# Side-chain changes at a minibinder interface with TonB

The site on the energy transducer TonB from a Deltaproteobacteria bacterium poses a mixed chemical problem. Prolines, alanines and methionines form a nonpolar surface interspersed with charged and polar groups, and a binder must cover that surface while compensating any polar group it takes out of water.

Target sequence: MATSPTGQASIGGTGGSTTGGAGEGGGGGGGGALGEARVAYGVNPLPPYPAAARRMGMEGVVLLGVIVAPDGRAREVRVVRSSGHAMLDEAAVSTVRAHWRFIPARRDGVPVESRADVPIRFRLTDDQG

Starting minibinder, 74 residues: SDEEFKKLSREEKKEYIKREDRDFFYMLLKNRFEESGKLEEFYELDENGELEEYYDEFWKKLKSEYNYYIDNYR

Co-folded model of the target and the binder:
Amino acid sequence: MATSPTGQASIGGTGGSTTGGAGEGGGGGGGGALGEARVAYGVNPLPPYPAAARRMGMEGVVLLGVIVAPDGRAREVRVVRSSGHAMLDEAAVSTVRAHWRFIPARRDGVPVESRADVPIRFRLTDDQG
Amino acid sequence: SDEEFKKLSREEKKEYIKREDRDFFYMLLKNRFEESGKLEEFYELDENGELEEYYDEFWKKLKSEYNYYIDNYR
């Protein structure tokens, strides 16, 4: 029987306790300062742990920089700081791009493009004898 | 197993890992299509047996990491 250590990614982002963002940059993108979005609490799937990464004992934390659209979806996801392992980074990027939802910053009560920093931790728990 | 893996040639190790990570590549590709709003196209490719053509892209993207572990595994 294949005995895998339990591999787990966990969300390091903040839950949605703040409903507004600072309106420091222009809405709609560009290179200006963007307000801060927050990760939506309790609805975002964890990235899968790649099987080869688990077998090879890869662990780490990837820090993602996310540009959040006004509708709360990730418009752009970039690796700000690698976990040290491209496999883990790619699992995180792929999942956040496809599935994650955010609470966008607001300017005068209107959702605007904003940004979030999202740390995702990959950890193995090896209880195989 | 680890003992069987260690005995494989370098090329056999590559094929073993590609097979082992098929589920990972499946998820990466599915996420790519879902992000683009093209999930139905993904399922059509799956039904037609055409996903394998895309898996080489992921292998190439992660190639240095796979090669490092093949060359330095235990």
């Amino acid at each position: 029987m294949a005995t895998s250590p339990t591999g787990q990614a966990s969300i390091g982002g903040t839950g949605g306790s703040t409903t507004g963002g600072a309106g420091e940059g222009g809405g709609g993108g560009g290179g200006g300062a963007l307000g801060e979005a927050r990760v939506a609490y309790g609805v975002n799937p964890l990235p899968p742990y790649p099987a080869a990464a688990r077998r090879m004992g890869m662990e780490g934390v990837v820090l993602l920089g996310v540009i959040v659209a006004p509708d709360g979806r990730a418009r752009e996801v970039r690796v700000v700081r690698s976990s040290g392992h491209a496999m883990l980074d790619e699992a995180a990027v792929s999942t956040v791009r496809a599935h994650w939802r955010f609470i966008p910053a607001r300017r005068d009560g209107v959702p605007v493009e904003s940004r979030a920093d999202v740390p995702i931790r990959f950890r193995l728990t090896d209880d195989q004898g | 197993s680890d003992e069987e893996f260690k005995k494989l040639s370098r090329e056999e190790k590559k094929e073993y890992i590609k097979r082992e990570d098929r589920d990972f590549f499946y998820m990466l590709l599915k996420n790519r299509f879902e992000e683009s709003g093209k999930l139905e196209e993904f399922y059509e490719l799956d039904e037609n047996g055409e996903l394998e053509e895309y898996y080489d892209e992921f292998w190439k993207k992660l190639k240095s990491e796979y090669n490092y572990y093949i060359d330095n595994y235990r």

All structures and outcomes here are computed predictions, and none is a laboratory measurement. Each trial modifies the reference, the best design up to that point, and is compared with it. Target residues are always identified as such; all others belong to the binder.

## 1. N31→Q/L62→T

With N31→Q/L62→T, the binder is predicted to bind the target less tightly. In the reference, N31 on helix 2 hydrogen-bonds to target S94 and H99, and L62 on helix 4 rests against target A86 and M87. The variant cannot be placed reliably. A longer amide or a smaller, more polar side chain could each be responsible, and neither change is kept.

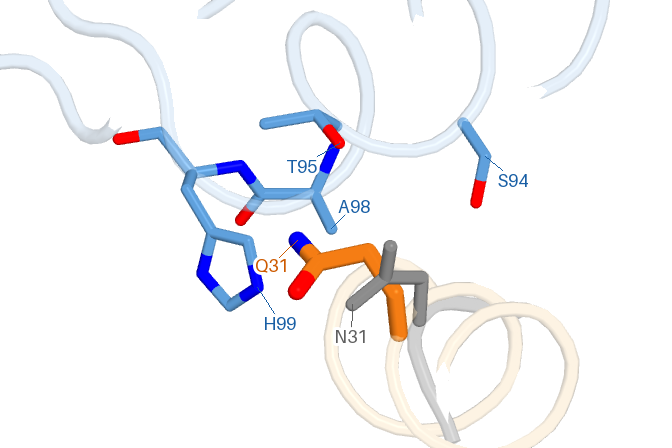
N31→Q overlaid on the reference pose, with the old side chain gray, the new one orange and target S94, T95, A98 and H99 blue. Here and below, any dashes link polar atoms that lie close in one sampled model; some don't hold up in repeat predictions, and the text doesn't count them.

## 2. E34→S/Y69→H

With E34→S/Y69→H, the modelled association deteriorates. E34 on helix 2 only grazes target H99, whereas Y69 on helix 4 lies against target M56 and M58. Histidine may be too polar for these methionines, but the variant has no dependable pose to support that inference. The reference stands.

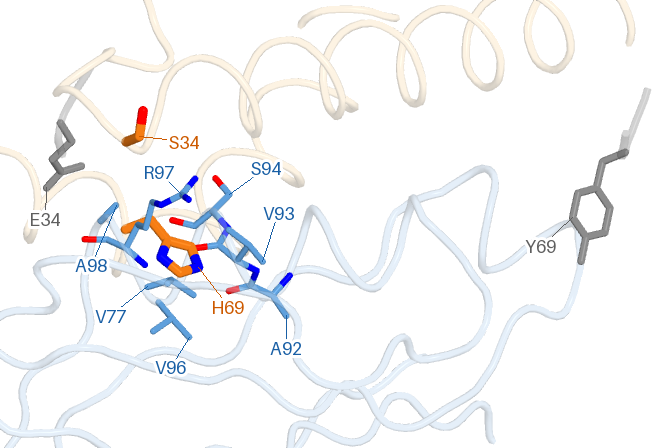
Y69→H and E34→S overlaid on the reference pose, with target residues including S94, R97 and A98.

## 3. K14→L/L62→Y

The binder carrying K14→L/L62→Y outperforms the reference in predicted binding and replaces it. Position 14 on helix 2 makes no persistent contact before or after, while Y62 retains leucine's partners, target A86 and M87. Elsewhere, Y16 gains a hydrogen bond to target R55, I17 meets target M56 and F24 reaches target M87. E65 loses its contact with target H85 and its bond to the target M87 backbone. The larger ring may reseat the binder, although neither change is tested alone.

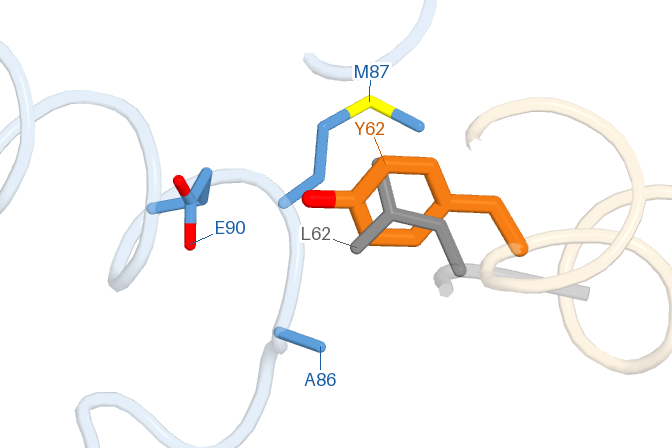
L62→Y with target A86, M87 and E90.

## 4. Y16→P

The computed interface for Y16→P is likely far worse than that of the reference. Y16 on helix 2 lies against target R55 and hydrogen-bonds to it, and the variant has no reliable placement. Proline removes both the ring and a backbone hydrogen-bond donor, so it probably distorts this interface helix.

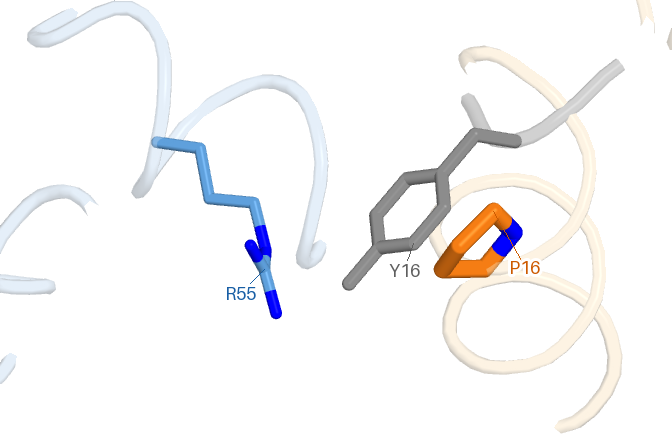
Y16→P with target R55.

## 5. F24→M

With F24→M, the binder is expected to bind much less tightly. F24 on helix 2 covers a nonpolar patch formed by target P50, M87 and A91. Methionine is also nonpolar, yet no convincing complex emerges, which suggests that shape or rigidity matters here as well.

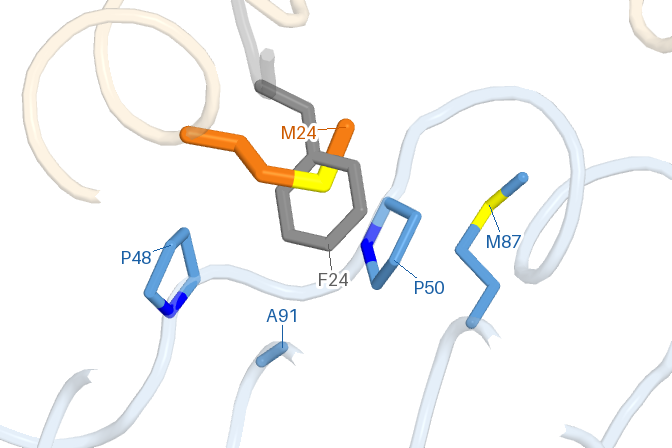
F24→M with target P48, P50, M87 and A91.

## 6. F5→W/F24→L

With F5→W/F24→L, the predicted association deteriorates sharply, and the binder's position becomes uncertain. F5 on helix 1 rests against target R55, where tryptophan may be too bulky. Leucine offers less surface than F24 to target P50, M87 and A91. The two effects cannot be separated, and the pair is discarded.

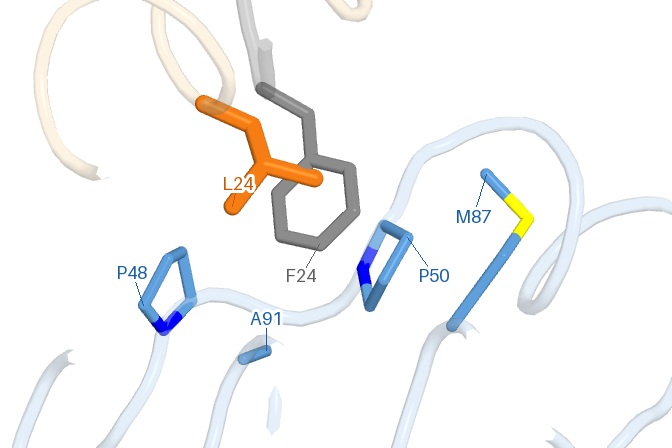
F24→L with target P48, P50, M87 and A91.

## 7. E20→V/E65→L

The binder carrying E20→V/E65→L underperforms the reference in predicted binding. On helix 2, the salt bridge from E20 to target R55 gives way to a marginal valine contact with target A51. On helix 4, L65 keeps the contact with target M58 and adds target M87, but loses glutamate's hydrogen bond to the target A86 backbone. The added nonpolar contact apparently does not repay the polar losses.

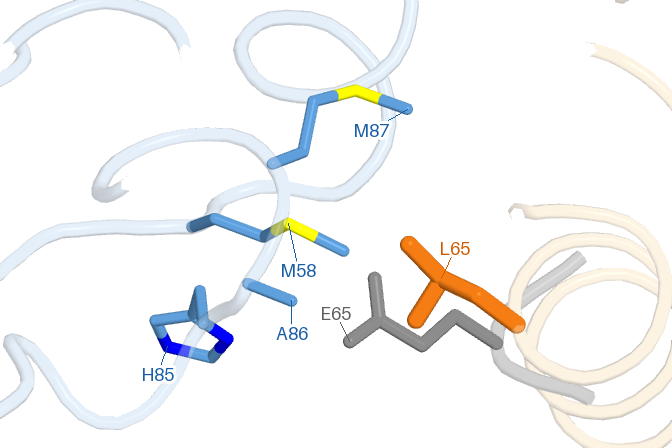
E65→L with target M58, H85, A86 and M87.

## 8. F5→V

For F5→V, the modelled interface is likely much poorer than the reference's. The change removes the ring that meets target R55 and leaves no trustworthy pose. An aromatic face suits arginine's flat, charged group, whereas valine is short and less favorable in a helix. Lost contact, a disturbed helix 1 or both could explain the result.

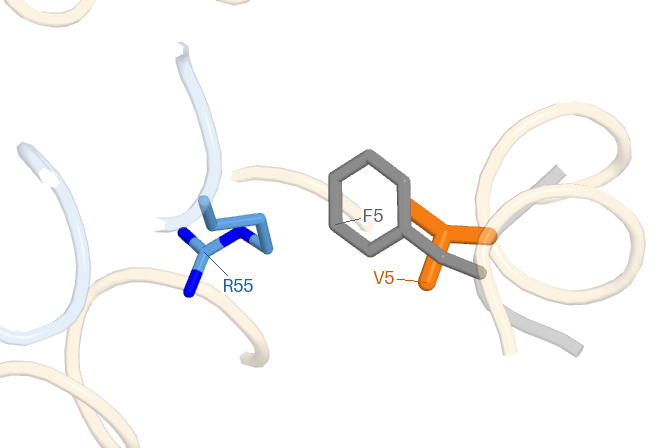
F5→V with target R55.

## 9. E65→Y/Y69→Q

With E65→Y/Y69→Q, the binder is predicted to bind less tightly. Y65 contacts target M58, A86 and M87, and exchanges the hydrogen bond to the target A86 backbone for one to target H85. Position 69 shifts from target R55 and M56 to target M58, while Y73 picks up target M56. K61 loses its salt bridge to target E90, and Y62 leaves target A86. These losses seem to outweigh the new contacts.

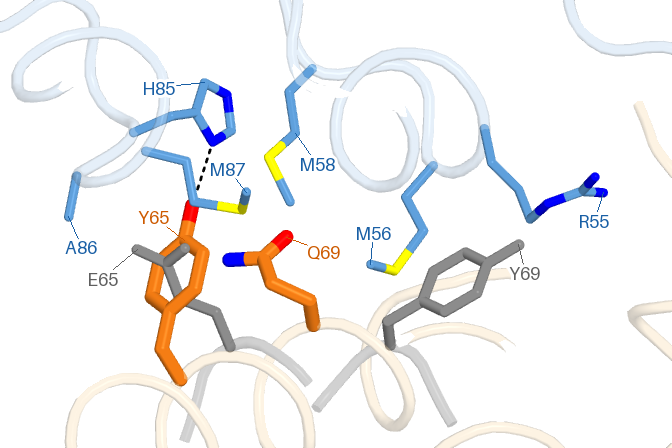
E65→Y and Y69→Q with target R55, M56, M58, H85, A86 and M87.

## 10. F5→Y/Y66→W

With F5→Y/Y66→W, the computed association weakens greatly. In the reference, F5 meets target R55, and Y66 on helix 4 sits against target M56 and M87. Both replacements are aromatic but larger, so crowding is plausible, although the variant's placement is too uncertain to locate any clash.

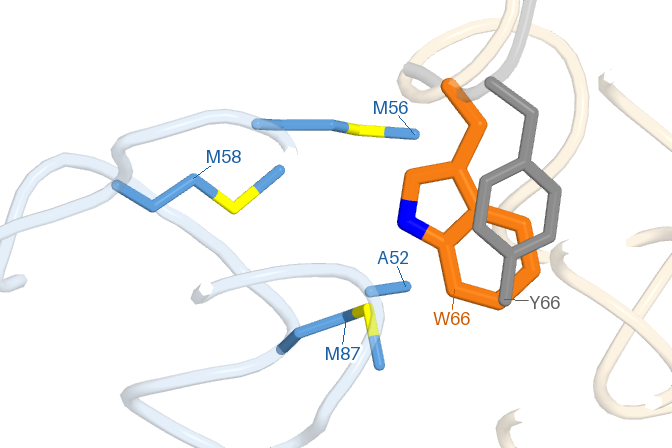
Y66→W with target A52, M56, M58 and M87.

## 11. Y16→I/E65→D

The binder carrying Y16→I/E65→D roughly matches the reference in predicted binding and is not adopted. I16 loses the hydrogen bond to target R55 and only brushes that residue. The shorter D65 gives up target M58 and the bond to the target A86 backbone, retaining just a faint contact with the latter. The contacts do not explain this tolerance, but it suggests that proline's cost in trial 4 comes largely from its effect on the backbone.

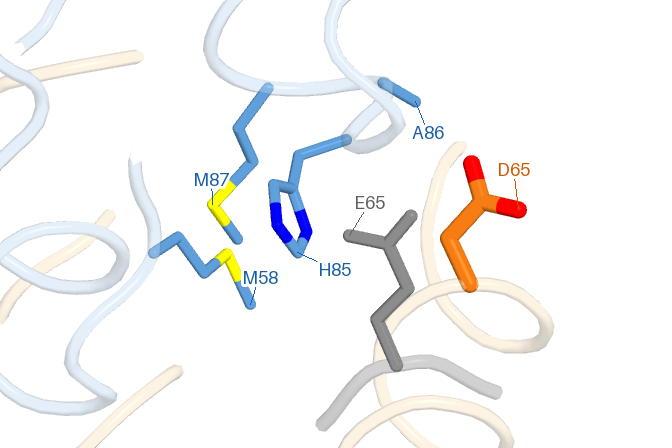
E65→D with target M58, H85, A86 and M87.

## 12. D2→N/F24→K

The predicted interface for D2→N/F24→K is likely far worse than that of the reference, with no well-defined pose. D2 on helix 1 has only a glancing contact with target R55, while F24 covers target P50, M87 and A91. Placing a charge on that nonpolar patch is the more plausible cause, though neutralizing D2 may contribute.

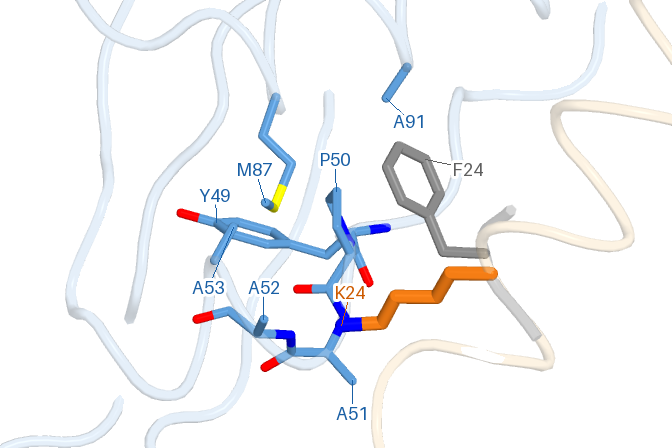
F24→K overlaid on the reference pose, with target residues including P50, M87 and A91.

## 13. Y69→M

With Y69→M, the binder is predicted to bind more tightly, and it becomes the reference. Where tyrosine contacts target R55 and M56, methionine contacts target A52, M56 and M58. F5 also gains target M56, Y66 gains target A52 and D21 bonds to the target A51 backbone, while the K61 salt bridge to target E90 is lost. A flexible nonpolar chain seems to suit this methionine-rich patch, consistent with the poorer pairs containing the more polar H69 or Q69.

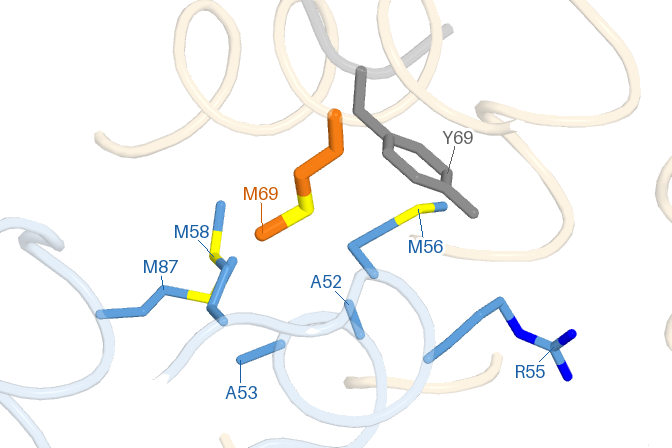
Y69→M with target residues including A52, R55, M56 and M58.

## 14. F24→L/N31→L

With F24→L/N31→L, the modelled association deteriorates severely, and no reliable complex results. Leucine cannot reproduce the hydrogen bonds from N31 to target S94 and H99, and may leave those groups without partners. The smaller side chain at position 24 could also reduce coverage around target P50, so the loss cannot be assigned to one change.

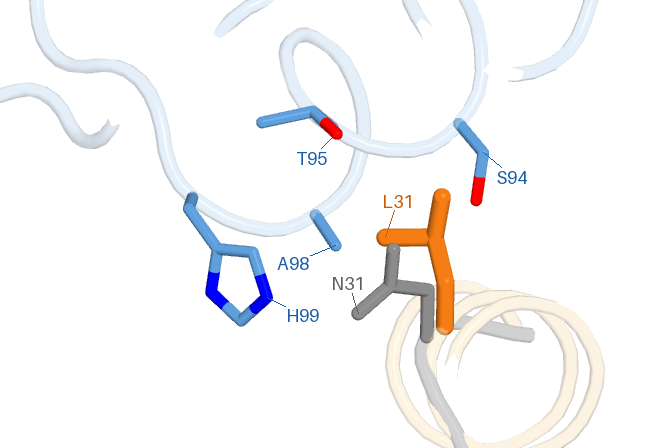
N31→L overlaid on the reference pose, with target S94, T95, A98 and H99.

## 15. E65→K

The binder carrying E65→K falls far short of the reference in predicted binding. E65 touches target M58 and accepts a hydrogen bond from the target A86 backbone, whereas the variant cannot be positioned with confidence. Target A86 lies near the start of a helix, where exposed backbone NH groups generally favor negative charge. That would fit the tolerated pair containing D65, the poorer pairs containing L65 or Y65, and the large penalty for lysine.

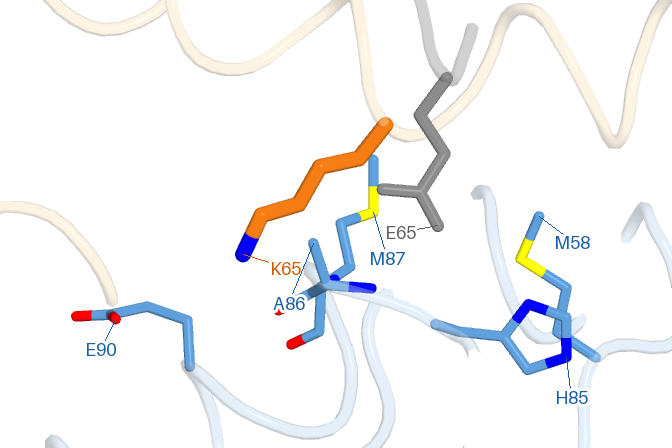
E65→K overlaid on the reference pose, with target M58, H85, A86, M87 and E90.

## 16. F24→L/M27→F

For F24→L/M27→F, the computed interface is likely far better than the reference's, and both changes are carried forward. L24 retains target P50 and M87 but releases target A91. One turn along helix 2, F27 keeps methionine's contact with target P48 and adds target T95. Y62 gains a hydrogen bond to target E90, and E65 leaves target M58.

F24→L also appears in the much poorer variants of trials 6 and 14, so the accompanying change evidently matters. Leucine may make room for the neighboring ring, but neither change is isolated.

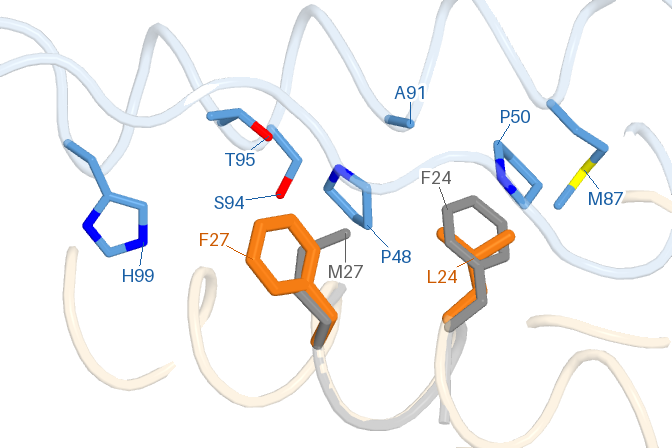
F24→L and M27→F with target residues including P48, P50, M87, A91 and T95.

## 17. F27→R

With F27→R, the binder is expected to bind far less tightly, and the change is dropped. R27 still meets target P48 but loses target T95. The hydrogen bond from Y62 to target E90 disappears, while E65 gains one to the target A86 backbone. A flexible, charged side chain probably substitutes poorly for a ring against proline and the threonine methyl group.

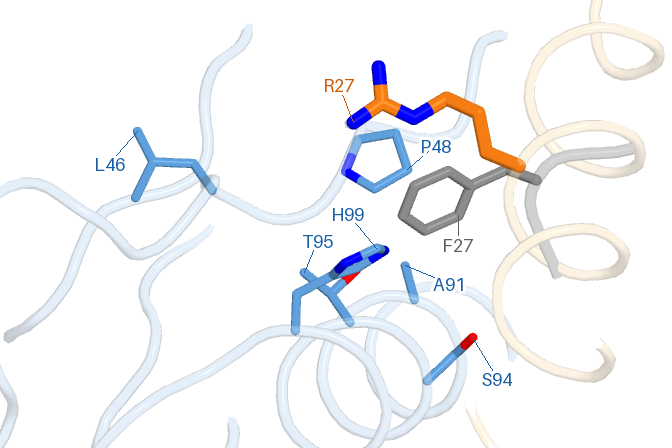
F27→R with target residues including P48, S94, T95 and H99.

## Final design and target preferences

The best design comes from trial 16 and carries K14→L/F24→L/M27→F/L62→Y/Y69→M. Its interface is modelled with confidence, and its predicted binding is far better than that of the starting design.

Final sequence: SDEEFKKLSREEKLEYIKREDRDLFYFLLKNRFEESGKLEEFYELDENGELEEYYDEFWKKYKSEYNYMIDNYR

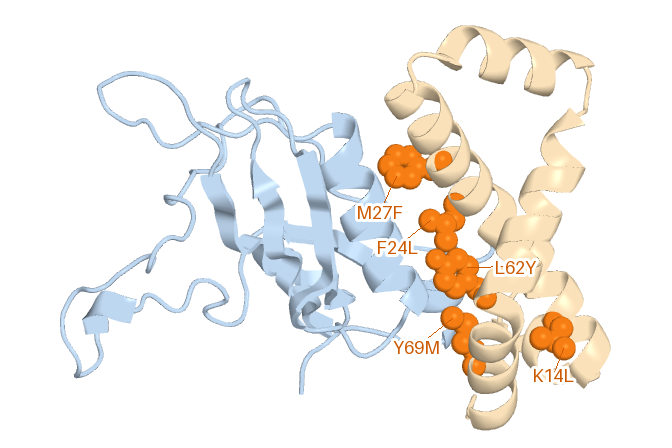
The final complex, with the target pale blue, the binder pale orange and side chains that differ from the start as orange spheres.

The predictions favor a nonpolar center built from helices 2 and 4. L24 and F27 together cover target P48, P50, M87 and T95, while a flexible methionine at position 69 suits target M56 and M58. Y62 and Y66 both contact target M87, and Y62 also hydrogen-bonds to target E90.

Around this center, the favored design surrounds target R55 with the rings of F5 and Y16 and the acids D2 and E20. D21 bonds to the backbone of target A51 and A52, N31 pairs with target S94 and H99, and an acid at position 65 faces target A86. Position 16 appears more permissive, accepting isoleucine alongside D65.

Single changes argue most directly against valine at position 5, proline at 16, methionine at 24, arginine at 27 and lysine at 65. With less certainty, the paired predictions also disfavor larger rings at 5 and 66, lysine at 24, polar replacements at 69, and the removal of E20 or N31.